A binder for this site on the 30S ribosomal protein S20 family protein from Aneurinibacillus had to satisfy two kinds of chemistry at once. The helical surface mixed a tryptophan and several aliphatic side chains with acidic and basic ones. Covering nonpolar groups is generally favorable, whereas covering a charge carries a cost unless the binder replaces the water it displaces.

Target sequence: MKGGEGMEANHNEGKKAYRKSERKTALTSALHRYKQHLRELEADTLNVKTEAGRKALTNKIWRIIDKIRVVEAKLKSK

Starting binder, a 123-residue nanobody (VHH): QLQLQESGPGLVKPSETLSLTCTVSGGSISDIYYGWGWIRQPPGKGLEWIGHIYGYGITNYNPSLENRVTISVDTSKNQFSLKLSSVTAADTAVYYCARYKYIGGGESELDYRGQGTLVTVSS

A model of the two together, with the target as the first chain:
């Protein structure tokens, strides 16, 4: 969307590189938080005593894993 | 590279428990994206999924077998196991250990299968 002509292309190339680095940092931070949350949920499995609680915890674990999958896929793309 | 190796007795008596172990090399059983499980093929029949387990404690069992099956993980040995209780001749099959790739939404698909081991249930 933000392509440019000659002199604008040089300026936009600098902005594009900066935005890519900022996005990568944000994704890496989110990934760290999600993985920490997953470890907390895994620890909670030791305390679950009911089938309803186990089902709810399972759903939470799958949701956080799905978030991790999305972030890691974005980190692999250009 | 990933290798899955089945081990256990090839002959089990009726009413006893079939017990198999799968040793994983070239990969970590604790990887959050993979489940580990068992498939069998009775003689002259198709493949039947038995179940699989993830390192974080989620298990999925075939409803037709869930009363008799337990799948367990030993992370320190990078192994997982199958116990199938109260076996009959109908449980004679080639048993394969398998890796399942999580594809999102609580769903997984078969990713890799071992070479299999024949277990015969006979007197």
């Amino acid at each position: 969307m933000k392509g440019g002509e000659g002199m604008e292309a040089n300026h936009n190339e600098g902005k594009k590189a900066y935005r890519k680095s900022e996005r990568k940092t944000a994704l890496t931070s989110a990934l760290h938080r999600y993985k920490q949350h997953l470890r907390e949920l895994e620890a909670d499995t030791l305390n679950v005593k009911t089938e309803a609680g186990r089902k709810a915890l399972t759903n939470k674990i799958w949701r956080i894993i799905d978030k991790i999958r999305v972030v890691e896929a974005k980190l692999k793309s250009k | 590279q990933l290798q899955l190796q089945e081990s256990g007795p090839g002959l089990v008596k009726p009413s006893e428990t079939l017990s198999l172990t799968c040793t994983v090399s070239g990969g970590s059983i604790s990887d959050i994206y993979y489940g580990w499980g068992w498939i069998r093929q009775p003689p002259g029949k198709g493949l039947e999924w038995i179940g699989h387990i993830y390192g974080y404690g989620i298990t999925n069992y075939n409803p037709s077998l869930e009363n008799r099956v337990t799948i367990s993980v030993d992370t320190s040995k990078n192994q997982f196991s199958l116990k199938l209780s109260s076996v009959t001749a109908a449980d004679t099959a080639v048993y394969y250990c398998a890796r399942y790739k999580y594809i999102g939404g609580g769903e997984s698909e078969l990713d890799y299968r071992g070479q299999g081991t024949l277990v015969t249930v006979s007197s």

All structures and binding effects were computed rather than measured, and may be mistaken. Numbering ran sequentially along each chain and followed no antibody scheme. Each mutant was made from, and compared with, the best design up to that point, called the reference.

In the starting model, the binder's CDR1 placed I32 against target L38 and I68, with Y33 alongside. CDR2 brought Y54, Y56 and I58 around target W62, and CDR3 reached target D66 through Y102 and the backbone of G105.

## Mutant 1: Y102F

Binder Y102 lay against target W62, I65, D66 and R69 and formed a hydrogen bond to D66. The predicted consequence of Y102F was weaker binding. The mutant could not be placed reliably on the target. Phenylalanine lacks only the hydroxyl of tyrosine, which suggested that the bond to the aspartate mattered.

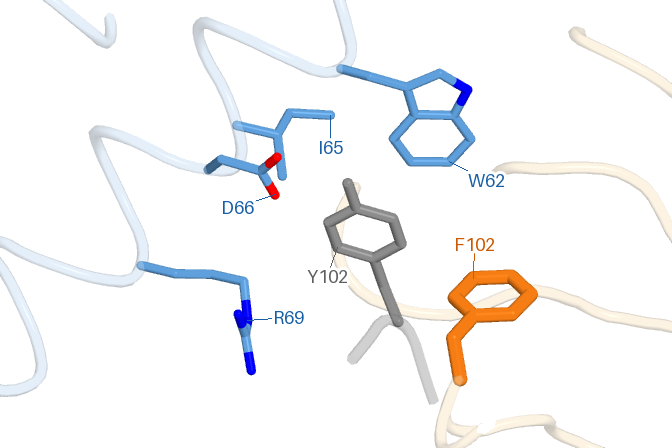
Y102F is overlaid on the reference pose, with the old side chain gray, the new one orange, and target W62, I65, D66 and R69 blue. Dashes in these pictures mark polar contacts in a single prediction; only those that persist from model to model count as bonds in the text.

## Mutant 2: Y54T

In CDR2, binder Y54 rested on target W62. The Y54T mutant underperformed the reference in predicted binding. Its position on the target was uncertain, but a short, branched threonine probably could not cover the tryptophan as a ring did.

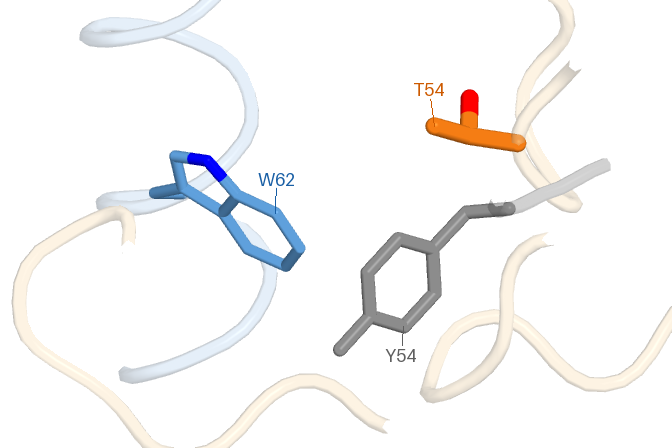
Binder Y54T is shown beside target W62.

## Mutant 3: Y102P

Y102P put proline in place of the CDR3 tyrosine that touched target W62, I65, D66 and R69. Computed binding deteriorated relative to the reference. No dependable complex emerged. Proline removes both ring and hydroxyl and also restricts the backbone, and any of these changes could have contributed.

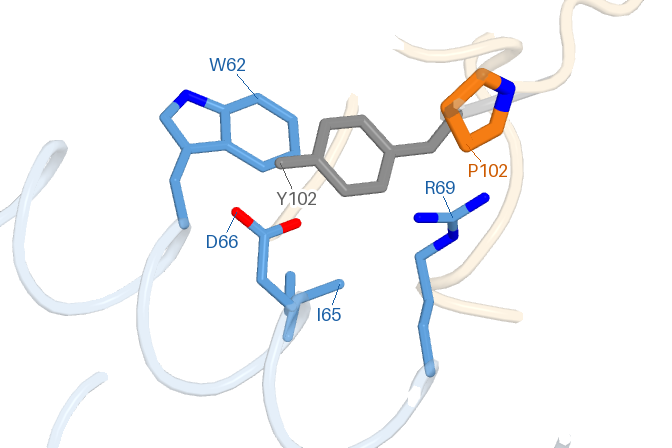
Y102P is overlaid on the reference pose near target W62, I65, D66 and R69.

## Mutant 4: Y33F

Binder Y33, in CDR1, lay along target I65, R69 and E72 and was hydrogen-bonded to E72. Y33F was flagged for a predicted loss of affinity. The new contacts could not be established, but with the ring retained, the likeliest cause was the loss of the hydroxyl that paired with the glutamate.

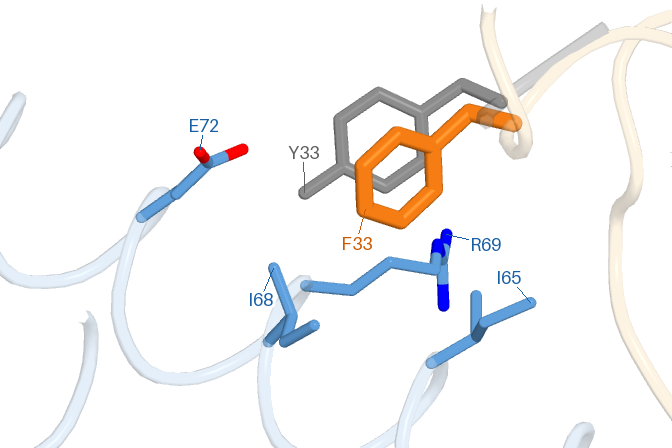
Y33F is overlaid on the reference pose near target I65, I68, R69 and E72.

## Mutant 5: Y102K

Y102K replaced the binder ring spanning target W62, I65, D66 and R69 with a flexible, positively charged chain. Modelled binding deteriorated after this change, and the mutant found no convincing placement. Lysine could in principle pair with D66, but it offered no flat surface and may have been repelled by R69.

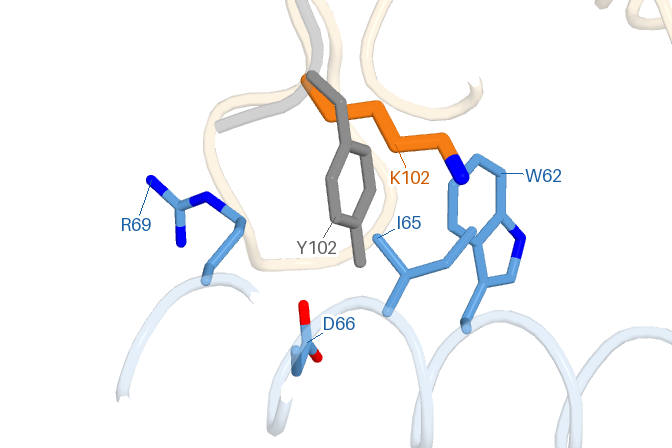
Y102K is overlaid on the reference pose among target W62, I65, D66 and R69.

## Mutant 6: Y33Q/G106S

This mutant changed both binder Y33, which contacted target I65, R69 and E72, and G106 in CDR3, which only grazed target W62. The expected effect of Y33Q/G106S was poorer binding. The bound arrangement remained unclear. Glutamine can form hydrogen bonds but lacks a ring for packing, a plausible explanation that could not be separated from the serine's effect.

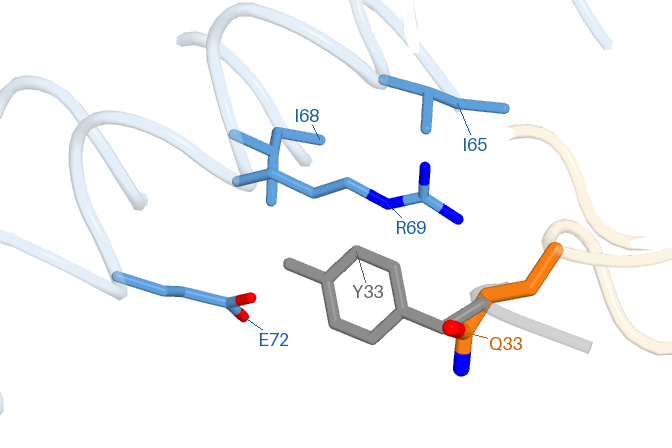
Binder Y33Q is shown with target I65, I68, R69 and E72.

## Mutant 7: Y56H/G106A

Binder Y56, in CDR2, touched target E42, I61, W62 and I65, while binder G106 skimmed W62. Predicted binding of Y56H/G106A paralleled that of the reference, so the starting design stayed in place. H56 kept the tyrosine's partners, and A106 settled against W62. A smaller ring seemed adequate, although the mutations might have offset each other.

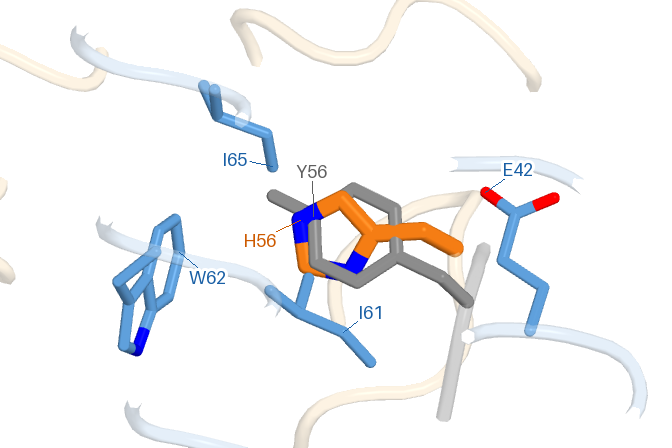
Binder Y56H is shown with target E42, I61, W62 and I65.

## Mutant 8: Y54F/T59I

Both positions lay in CDR2, where Y54 met target W62 and T59 had no lasting contact with the target. With Y54F/T59I, predicted binding improved, and this mutant became the reference.

F54 still rested on W62, I59 had no consistent target partner, and binder Y56 lost its contact with W62. Removing the hydroxyl may have made the ring easier to bury, or isoleucine may have steadied the loop. This comparison could not credit either mutation alone.

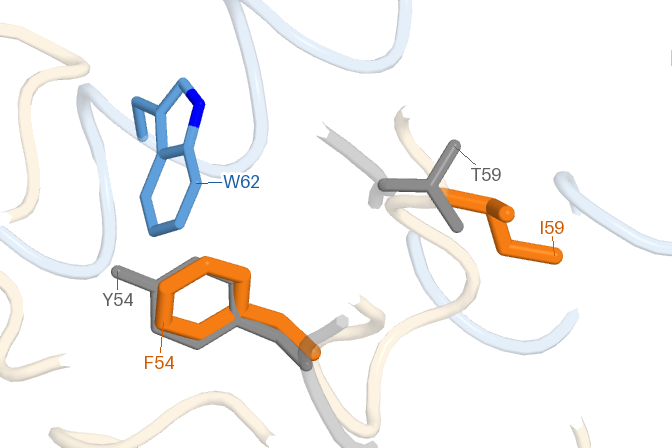
Binder Y54F/T59I is shown with target W62.

## Mutant 9: G104R

Binder G104, in CDR3, lightly brushed target D66 and R69. The prediction for G104R signalled a loss of affinity. No trustworthy geometry was obtained. Arginine's broad guanidinium group may have been hard to accommodate beside R69.

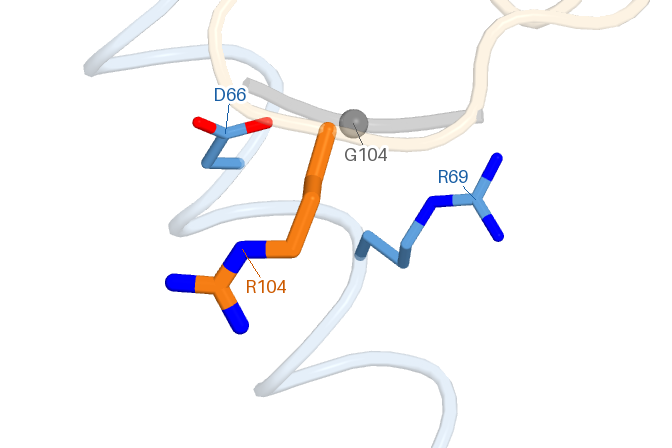
Binder G104R is shown near target D66 and R69.

## Mutant 10: F54I

F54I exchanged the CDR2 ring lying on target W62 for a branched aliphatic side chain. Predicted binding deteriorated sharply, and the binder had no well-defined position. Hydrophobicity alone was apparently insufficient, perhaps because the tryptophan's indole was better matched by another flat ring.

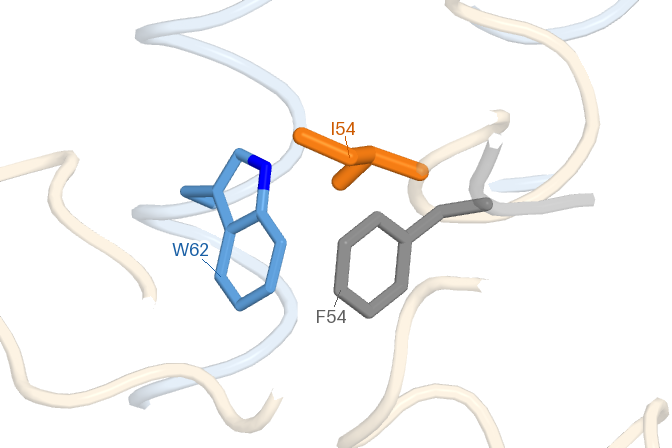
Binder F54I is shown beside target W62.

## Mutant 11: Y100W

Binder Y100, in CDR3, made no persistent contact with the target. The computed consequence of Y100W was stronger binding, and the mutation was carried forward. W100 made no such contact either, so the contacts did not explain the gain. The larger ring might have supported the loop bearing binder Y102.

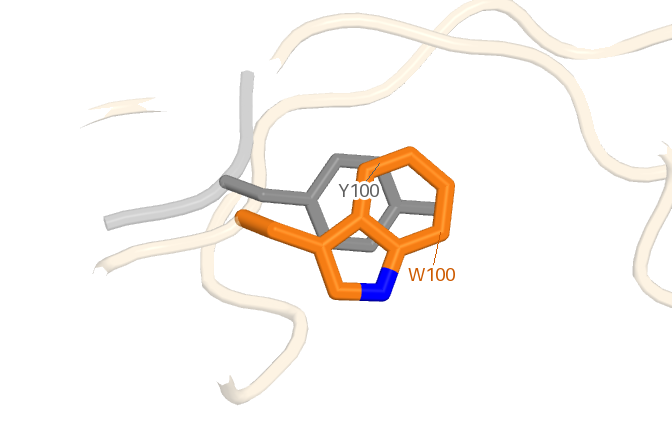
Binder Y100W is shown, with no target residue near enough to draw.

## Mutant 12: G55E

Binder G55 sat between F54 and Y56 in CDR2 without a steady target partner. The G55E mutant outperformed the reference in predicted binding and replaced it. E55 also lacked a steady partner, again leaving no direct explanation. Replacing glycine may have limited the loop's flexibility and helped to position the neighboring rings.

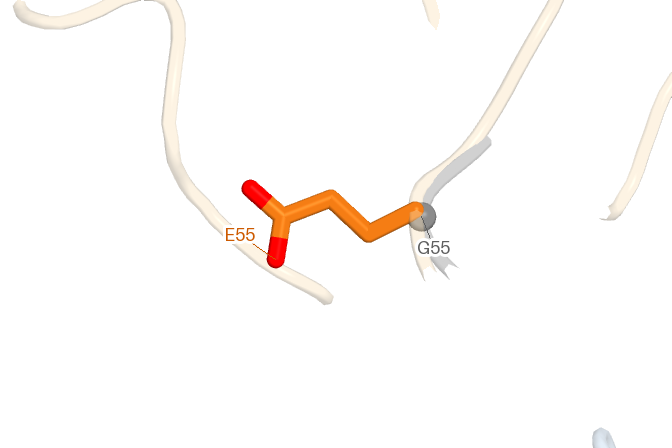
Binder G55E is shown, with no target residue within drawing range.

## Mutant 13: Y56A/G104I

In the current reference, binder Y56 lay against target L38 and E42, and binder G104 grazed target D66 and R69. With Y56A/G104I, modelled binding fell far below the reference. No reliable interface could be described. Loss of the CDR2 ring, crowding by isoleucine in CDR3, or both could have been responsible.

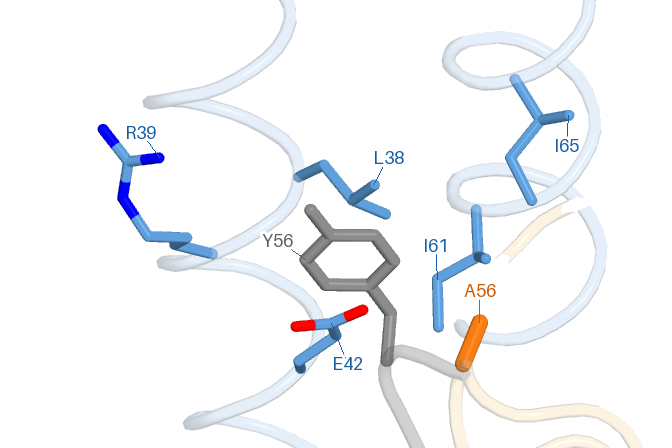
Binder Y56A is shown with target L38, R39, E42, I61 and I65.

## Mutant 14: Y102F

Binder Y102 still contacted target W62, I65, D66 and R69 and kept its hydrogen bond to D66. In this background, Y102F was flagged for a large predicted loss of affinity. Once more the complex was unresolved. The mutations gathered elsewhere had apparently not made the hydroxyl dispensable.

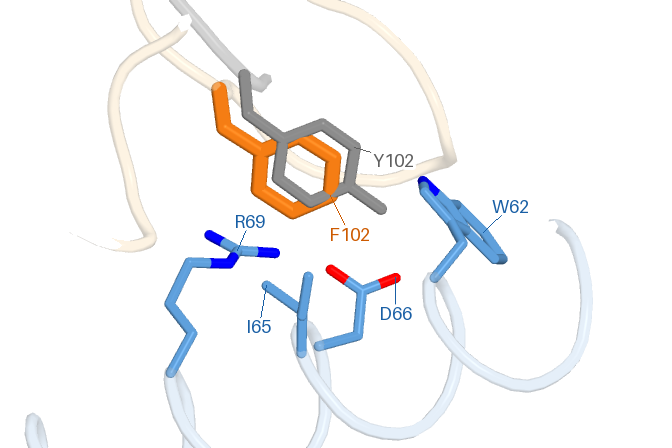
Binder Y102F is shown with target W62, I65, D66 and R69.

## Mutant 15: F54A

F54A cut the binder side chain resting on target W62 down to a methyl group. Expected binding deteriorated greatly, and no credible bound orientation emerged. As with threonine and isoleucine, the likely problem was the absence of an aromatic partner for the tryptophan.

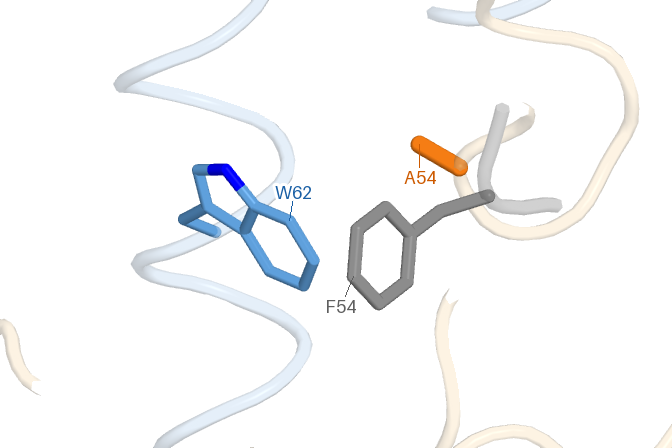
F54A is overlaid on the reference pose beside target W62.

## Mutant 16: G104K

G104K placed lysine where the CDR3 glycine had skimmed target D66 and R69. The predicted result was that binding held, and the reference was retained.

K104 made only glancing contact with D66. Binder Y102 stopped packing against target R69, while Y102 and I103 gained backbone hydrogen bonds to that arginine, changes that may have balanced. The contrast with G104R suggested that side-chain shape mattered more here than positive charge.

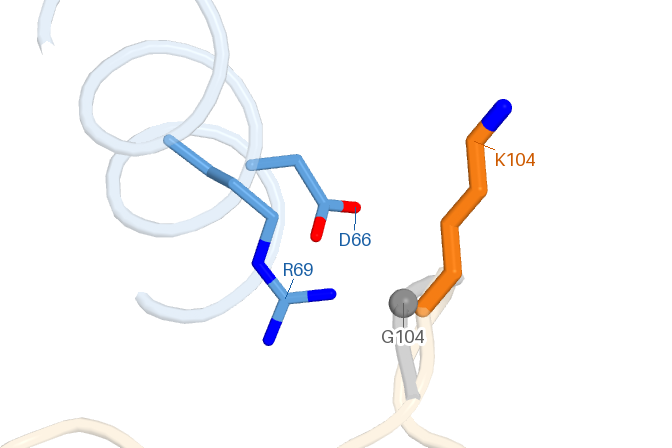
Binder G104K is shown near target D66 and R69.

## Mutant 17: F54Y/G106S

Binder F54 lay against target W62, which binder G106 only just reached. The F54Y/G106S mutant underperformed the reference in computed binding. Both Y54 and S106 nestled against W62, so lost contact was not the explanation. Burying hydroxyls there may have been costly, consistent with the Y54F/T59I result, but neither mutant isolated position 54.

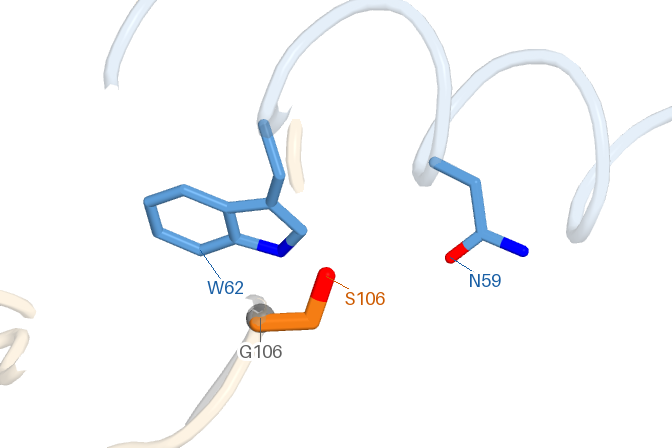
Binder G106S is shown with target N59 and W62.

## Mutant 18: I59L

Binder I59, in CDR2, had no regular contact with the target. With I59L, predicted binding held steady, and the reference kept its isoleucine. L59 brushed target R54, probably too lightly to matter, and the position seemed to accept either isomer.

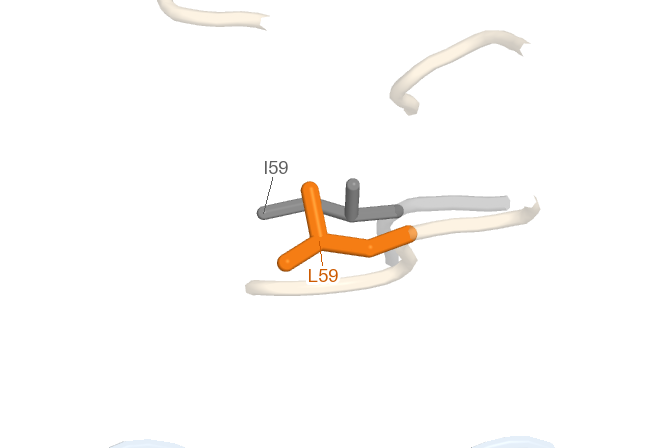
Binder I59L is shown, with no target residue close enough to include.

## Mutant 19: I58M

Binder I58, in CDR2, fitted against target T58, I61 and W62. The prediction for I58M pointed to reduced affinity. M58 kept I61 and W62 but lost target T58, suggesting that branched isoleucine filled this patch better than a longer, more flexible chain.

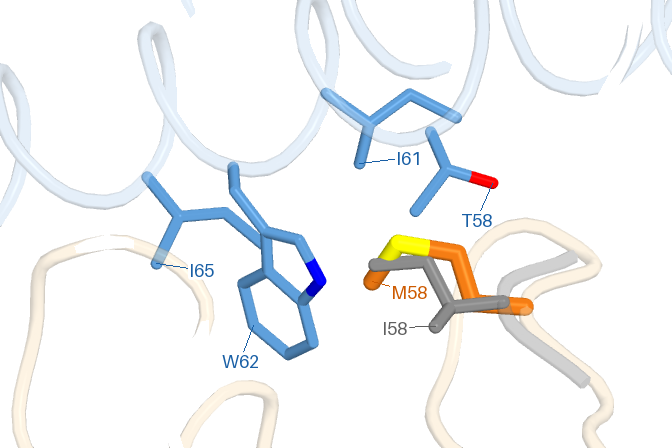
Binder I58M is shown with target T58, I61, W62 and I65.

## The final design and what the target favored

The best design was mutant 12, which carried Y54F/G55E/T59I/Y100W. Its predicted binding was far better than that of the start, and its interface was modelled with moderate confidence.

Final sequence: QLQLQESGPGLVKPSETLSLTCTVSGGSISDIYYGWGWIRQPPGKGLEWIGHIFEYGIINYNPSLENRVTISVDTSKNQFSLKLSSVTAADTAVYYCARWKYIGGGESELDYRGQGTLVTVSS

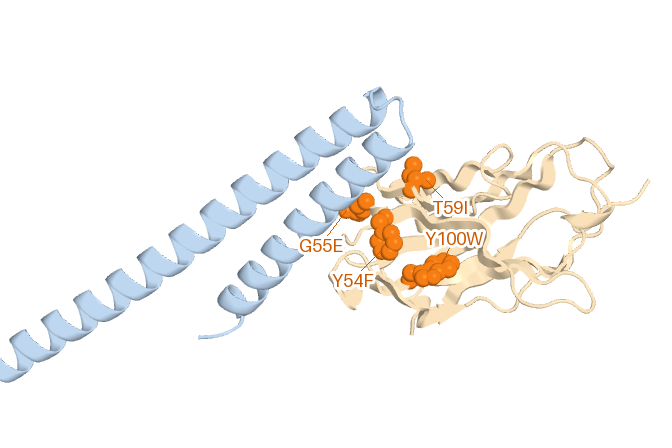
The whole final complex is shown with the target pale blue, the binder pale orange, and the side chains that differ from the start as orange spheres.

The predictions favored tyrosine where a ring could cover nonpolar surface while its hydroxyl reached an acid. Binder Y33 and Y102 both lay on target I65 and R69, bonding to E72 and D66 respectively, and the binder's G105 backbone also engaged D66. Around target W62, they favored an aromatic ring at binder position 54, probably phenylalanine, and isoleucine at 58. Binder Y56 covered target L38 and E42, and a ring there appeared useful, although that evidence came only from double mutants.

Away from direct contact, the models preferred binder E55 and W100 and accepted isoleucine or leucine at 59. They argued against removing the hydroxyl at binder 33 or 102, and against proline or lysine at 102, a nonaromatic residue at 54, methionine at 58 and arginine at 104.